Scientist: The target is a Fis family transcriptional regulator from Mycobacteroides abscessus.

Target sequence: MESGIRNIVLRVVHEVGSVIAVDEISTEAIRAAVTADSGAFGVALEAASLEAAIDVWITQLSNRSFSPAQRARLILTVQRGTSPFTQEIRLLHAALLRASGFDANDAAVAAHDSGASFTDIGAVLGISRQAAGFRINKLKARYG

Starting nanobody, numbered sequentially along the chain: EVQLVESGGGLVQAGGSLRLSCVASGITLDDYYLAWYRQPPGNERDWVATIEDDTLSYADSVKGRFTVSRDNAKNTLYLQMNSLEPEDTATYYCWDKDNRIWGQGTLVTVSS

Structure prediction before any mutation:
Amino acid sequence: MESGIRNIVLRVVHEVGSVIAVDEISTEAIRAAVTADSGAFGVALEAASLEAAIDVWITQLSNRSFSPAQRARLILTVQRGTSPFTQEIRLLHAALLRASGFDANDAAVAAHDSGASFTDIGAVLGISRQAAGFRINKLKARYG
Amino acid sequence: EVQLVESGGGLVQAGGSLRLSCVASGITLDDYYLAWYRQPPGNERDWVATIEDDTLSYADSVKGRFTVSRDNAKNTLYLQMNSLEPEDTATYYCWDKDNRIWGQGTLVTVSS
Repeated sequence: MESGIRNIVLRVVHEVGSVIAVDEISTEAIRAAVTADSGAFGVALEAASLEAAIDVWITQLSNRSFSPAQRARLILTVQRGTSPFTQEIRLLHAALLRASGFDANDAAVAAHDSGASFTDIGAVLGISRQAAGFRINKLKARYG
Repeated sequence: EVQLVESGGGLVQAGGSLRLSCVASGITLDDYYLAWYRQPPGNERDWVATIEDDTLSYADSVKGRFTVSRDNAKNTLYLQMNSLEPEDTATYYCWDKDNRIWGQGTLVTVSS
């Protein structure tokens, strides 16, 4: 009992100019496309959201002016974990993802990998220090 | 009064080892967030290693070479540094986040 009934009902003549053409949606093809992507979409989404979080950090938290060249270097060094601002930016990234309804786990792990405490991670995720520690340790054990 | 006092720094050749100590007085080191940071000459203070609720964490640049530990009976935090590189040259500080206290620092110089 799939969405196939809905797709069949929407089927129409293929000819342009006389009737709206509607093809059947294949959920199997969609699942296969997700598998073939091999996580590239997730990598791209993480990178774009981190860049957006860096812009929020520059505007709201940094108390500094960043030229376009300085911004580009900040993005690269935060991505590599070599910026002195990495810890705070990664915490902000996790907080923004959470507030926006996105999974923040990878950003929280990245924050911890930069020295953020379970106390701070818990605060930005809205959970206790102990719950943050359990979650981060469990996630890192999978990466090991 | 509450203090953190680092010791064990010095001059060492590349490939060598040092053990840093951070002794607390006026407070008890316990299950709180305790970390080592370092400040290379002319640079900002960087995170090195943390012991947090018995979880050990390390910056990528020191993983496999440095080990953080503590001895609660001696109220002391340790940093064992092996396979030292010239890039490890810095003043090393211990940090107690819950009490918001830094130590005075101990200088490590790694010559090539």

All structures and binding outcomes here are predictions from modeled interfaces, not measurements.

Is the variant with S57N and R100K a stronger binder, a weaker one, or no different?

Colleague: A stronger binder, by prediction, so it becomes the parent sequence. In CDR2, S57 only grazes the target's H112, whereas N57 rests against it and hydrogen-bonds to its backbone. Position 100 in CDR3 makes no lasting contact either way. The longer reach of asparagine is the likelier explanation, though neither mutation is tested alone.

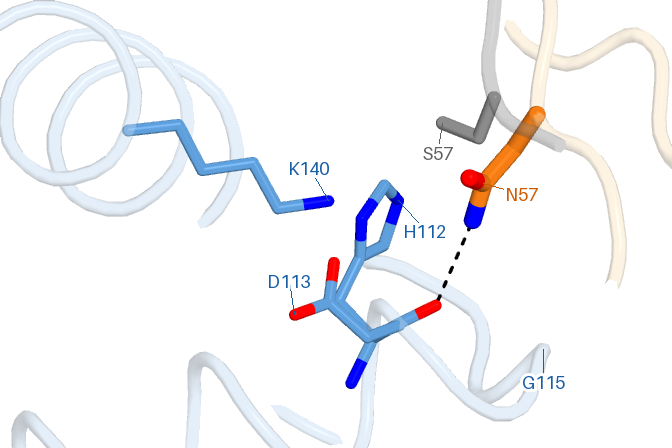
S57N near target H112, D113 and G115, with the old side chain gray, the new one orange and target residues blue. Only one of the repeated predictions is pictured each time, with dashes for its possible hydrogen bonds; a bond that most other predictions lack is treated as absent in the text.

Scientist: How does T50V with E52Y compare with the parent sequence?

Colleague: Its predicted affinity falls far short, with no reliable pose. Both sites are in CDR2. The parent's T50 just brushes target G115, but E52 hydrogen-bonds to target H112 and the backbone of F118, and lies against S117 and F118. A bulky, neutral tyrosine probably cannot replace that carboxylate.

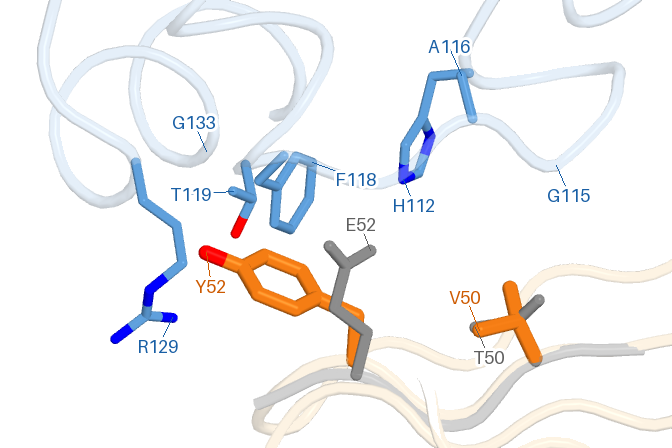
E52Y and T50V laid onto the parent's pose, near target H112, G115 and F118.

Scientist: Does E52V with D53E weaken or strengthen the association?

Colleague: It is predicted to weaken it greatly, and no dependable pose emerges. Valine cannot make the side-chain hydrogen bonds of E52. Next door, D53 forms a salt bridge with target R129; glutamate keeps the charge but extends it farther. Either change could be responsible.

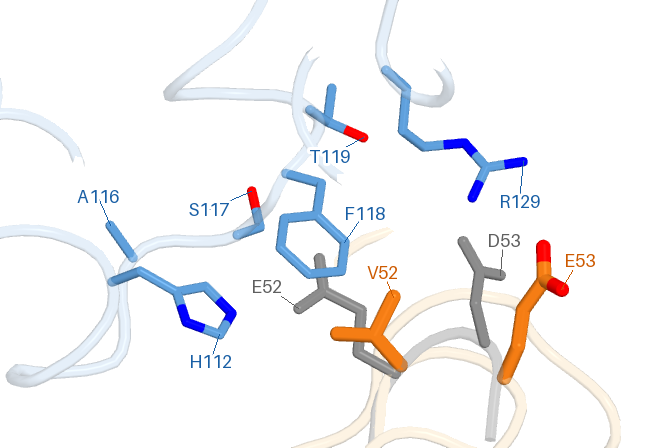
E52V and D53E overlaid on the parent's pose, near target H112, F118 and R129.

Scientist: Where does T50A with T55I belong: stronger, weaker or unchanged?

Colleague: Much stronger in the prediction, and both mutations carry forward. In CDR2, T55 only skims target F118 and N137, while I55 packs against F118, plausibly because a hydrocarbon side chain suits the aromatic ring. A50 gives up threonine's faint touch on target G115, and the binder's W47 loses contact with target D113. The new packing may explain the gain, but the smaller residue at 50 could also contribute.

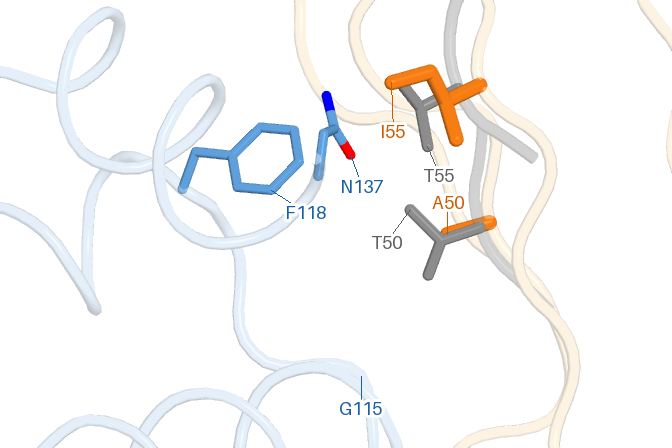
T55I and T50A with target G115, F118 and N137.

Scientist: How does E52F with N57S measure up against this new parent sequence?

Colleague: It is expected to bind far less well, and its placement is uncertain. Phenylalanine offers no hydrogen bonds to target H112 or F118, and reverting to serine gives up the asparagine that reaches the H112 backbone. Both changes likely strip polar contacts from the same patch.

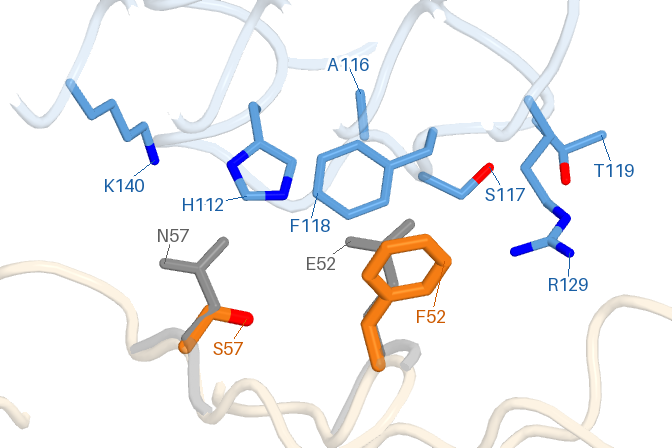
E52F and N57S superimposed on the parent's pose, near target H112, S117 and F118.

Scientist: Does E52I with K97R tighten or loosen binding?

Colleague: It loosens predicted binding sharply, leaving no trustworthy pose. K97 in CDR3 lies against target S117 and forms a salt bridge with D120. Arginine preserves that positive charge, whereas isoleucine removes the hydrogen-bonding group of E52, so I suspect position 52.

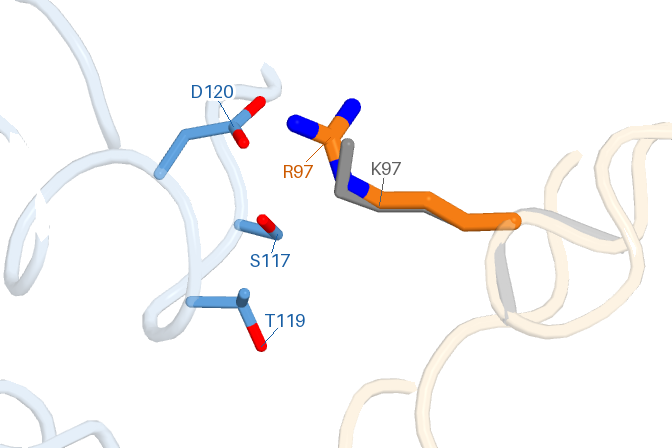
K97R laid onto the parent's pose, beside target S117, T119 and D120.

Scientist: Stronger, weaker or no change for D53V with N57Y?

Colleague: Far weaker, as modeled, with no settled pose. Valine cannot pair with target R129 as D53 does, and tyrosine puts a large ring where N57 bonds to the backbone of target H112. Lost charge, crowding or both may be at work.

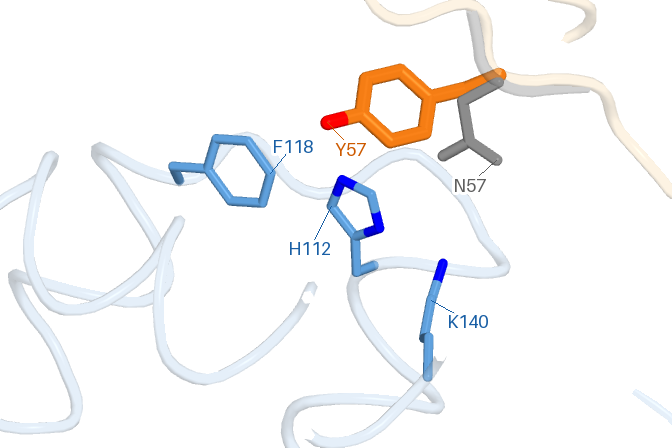
N57Y overlaid on the parent's pose, near target H112, F118 and K140.

Scientist: How does the I55R and K97W variant compare?

Colleague: Its computed binding is far below the parent's, and it cannot be placed reliably. Arginine puts a charge where I55 makes a nonpolar contact with target F118, while tryptophan removes the charge that pairs K97 with target D120. Each seems a poor chemical match for its neighbor.

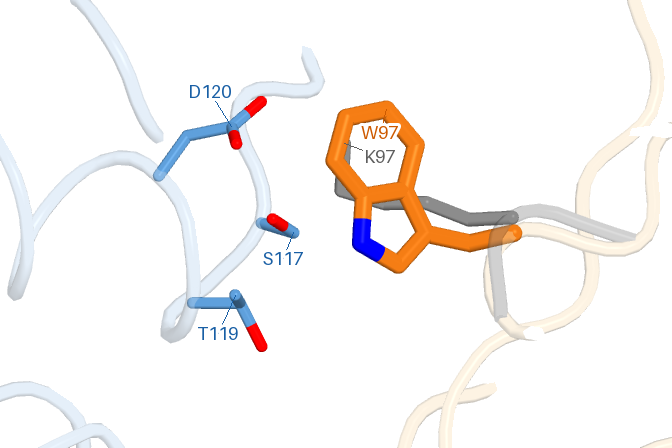
K97W superimposed on the parent's pose, beside target S117, T119 and D120.

Scientist: Does Y33I with Y58R weaken or strengthen the association?

Colleague: The prediction is a large weakening, without a credible pose. Y33 in CDR1 hydrogen-bonds to the backbone of target G115 and rests on S117, both in a loop. Isoleucine has neither its hydroxyl nor its reach. Y58 in CDR2 hardly meets target D113, so the contacts point more toward position 33.

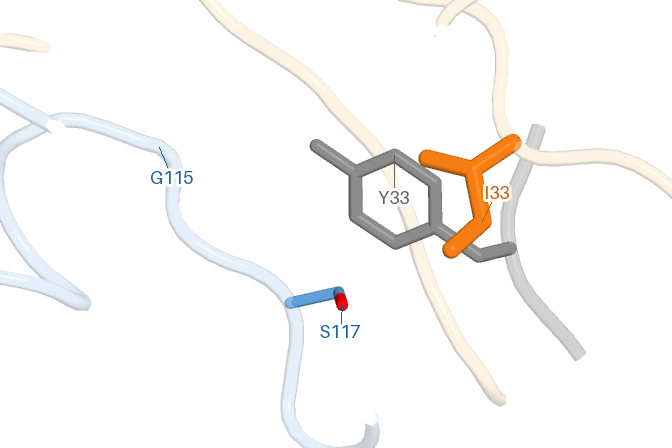
Y33I with target G115 and S117.

Scientist: Which bin takes Y33E with E52D: stronger, weaker or unchanged?

Colleague: Weaker, by a wide predicted margin, and the pose is unresolved. Aspartate keeps the charge of E52 but is one carbon shorter, perhaps too short to span target H112 and F118. Glutamate at 33 also removes the ring lying on target S117, so the shortening cannot be judged separately.

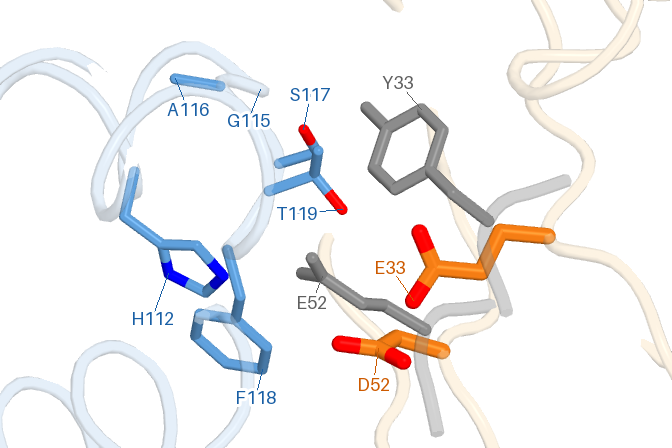
E52D and Y33E laid onto the parent's pose, near target H112, G115, S117 and F118.

Scientist: How does Y33D with Y58T stand against the parent sequence?

Colleague: Far behind in predicted affinity, with no convincing pose. Threonine replaces a tyrosine that scarcely reaches target D113. The larger loss is probably at 33, where aspartate lacks the ring and, being normally ionized, cannot donate a hydrogen bond to the target's G115 backbone.

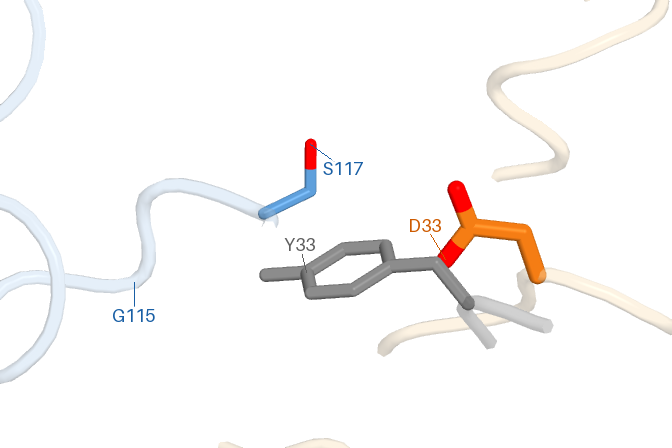
Y33D overlaid on the parent's pose, beside target G115 and S117.

Scientist: Does Y32F with D53N help or hurt binding?

Colleague: It hurts predicted binding badly, and no firm pose results. Both parent residues meet target R129: Y32 in CDR1 through packing, D53 through its salt bridge. Phenylalanine keeps the ring and asparagine keeps roughly the shape, which suggests that the lost charge matters, or possibly the lost hydroxyl.

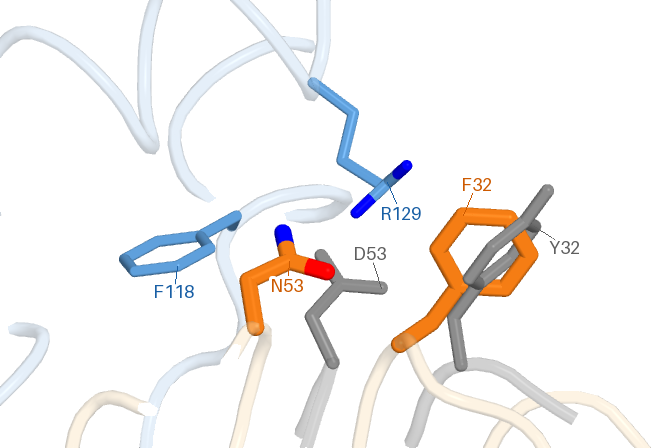
Y32F and D53N with target F118 and R129.

Scientist: Is Y32W with K97L stronger, weaker or about the same?

Colleague: Much weaker, according to the model, with no reliable placement. Leucine cannot form the salt bridge that K97 makes with target D120, and tryptophan may be too large where Y32 meets target R129. Their effects cannot be separated.

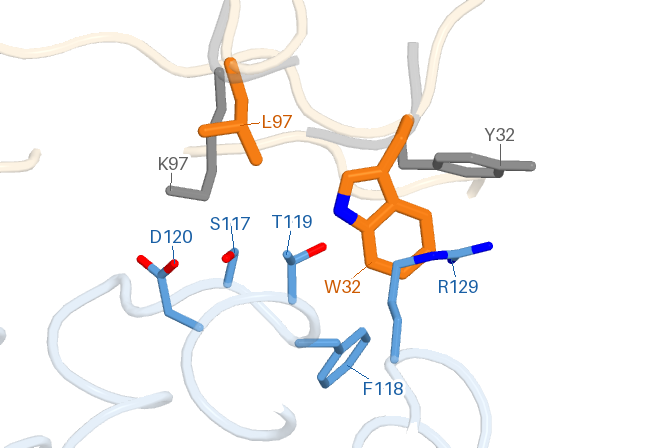
K97L and Y32W superimposed on the parent's pose, near target S117, D120 and R129.

Scientist: How does D30G with K97R compare with the parent sequence?

Colleague: It outperforms the parent in predicted affinity and replaces it. R97 keeps the salt bridge to target D120 and packs against T119 and D120, where lysine lay against S117. Its broad guanidinium group may fit this helix surface better. Position 30 in CDR1 has no persistent contact before or after, though glycine could alter the loop, so credit remains uncertain. The result also suggests that E52I caused the earlier loss alongside K97R.

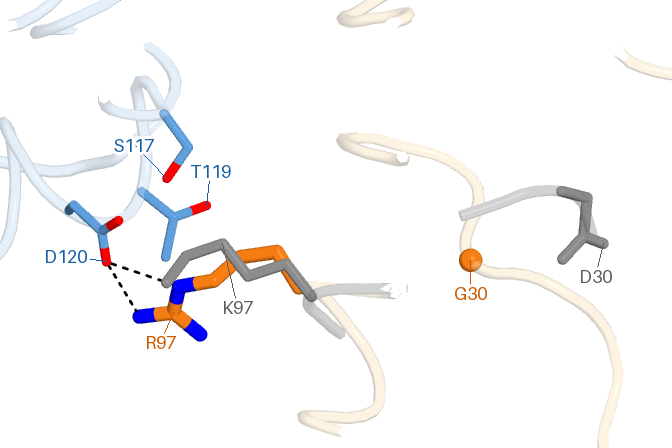
K97R and D30G, with target S117, T119 and D120.

Scientist: Does Y33D with N57D weaken or strengthen the association?

Colleague: It greatly weakens the modeled association, and the pose is undetermined. In this parent, N57 only brushes target H112, while Y33 still engages G115 and S117. Y33D has now fared poorly with different partners, which implicates the missing tyrosine, although an extra negative charge at 57 may add to the problem.

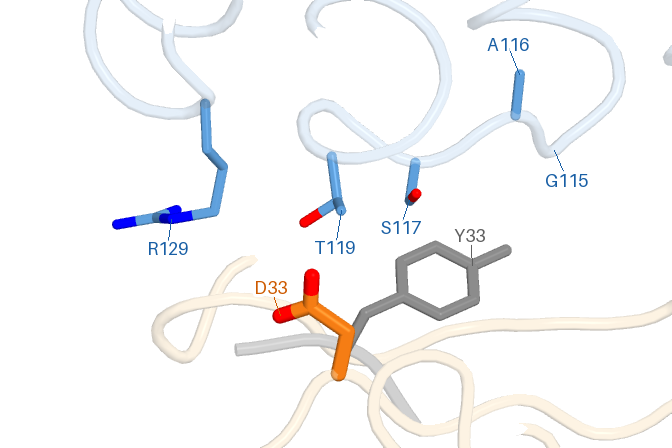
Y33D laid onto the parent's pose, near target G115, A116 and S117.

Scientist: And Y32F with D53F: stronger, weaker or no change?

Colleague: Far weaker by prediction, again with no dependable pose. A ring at 53 cannot replace the salt bridge to target R129, and position 32 loses its hydroxyl beside the same arginine. Every D53 replacement accompanies a large loss, consistent with a need for aspartate, but each comes with another mutation.

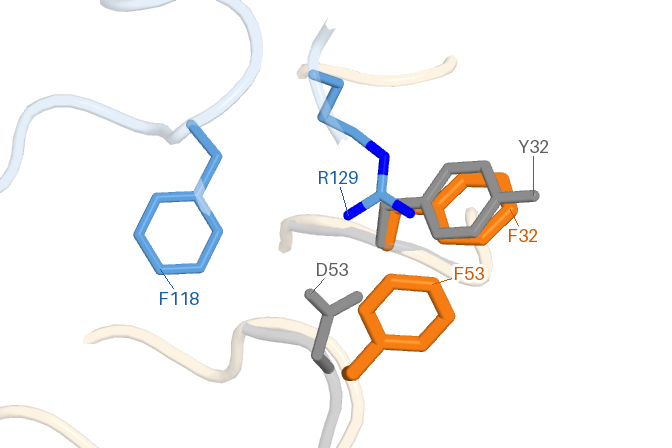
D53F and Y32F overlaid on the parent's pose, with target F118 and R129.

Scientist: Which design is best overall?

Colleague: The one carrying D30G, T50A, T55I, S57N, K97R and R100K. It is predicted to bind far better than the start, with a confidently modeled interface.

Its sequence is: EVQLVESGGGLVQAGGSLRLSCVASGITLGDYYLAWYRQPPGNERDWVAAIEDDILNYADSVKGRFTVSRDNAKNTLYLQMNSLEPEDTATYYCWDRDNKIWGQGTLVTVSS

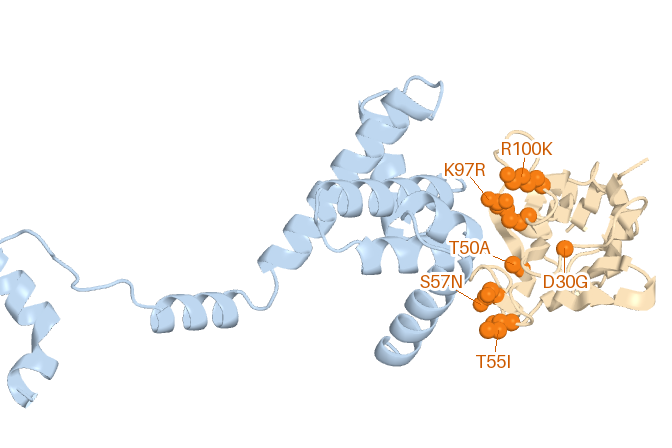
The final complex, with the target pale blue, the binder pale orange and side chains that differ from the start as orange spheres.

Scientist: What does this target want from a binder?

Colleague: The predictions favor precise polar contacts along target residues 112 to 120 and at R129. That means glutamate at binder position 52 for H112 and the F118 backbone, tyrosine at 33 for G115 and S117, and aspartate at 53 with tyrosine at 32 for R129. Position 97 should offer a positive charge to D120, with arginine in the best design.

The binder's framework also contributes, though no variant probes these residues: Y37 hydrogen-bonds to target Q87, E44 pairs with R64 and packs on P84 and F85, D46 meets P84, and W47 covers S114 and G115.

Isoleucine at 55, alanine at 50 and asparagine at 57 accompany predicted gains, although none is among the final model's main contacts. The predictions argue against replacing E52, D53 or either CDR1 tyrosine, even conservatively, and against neutralizing position 97. Because all mutations come in pairs, these preferences remain inferences.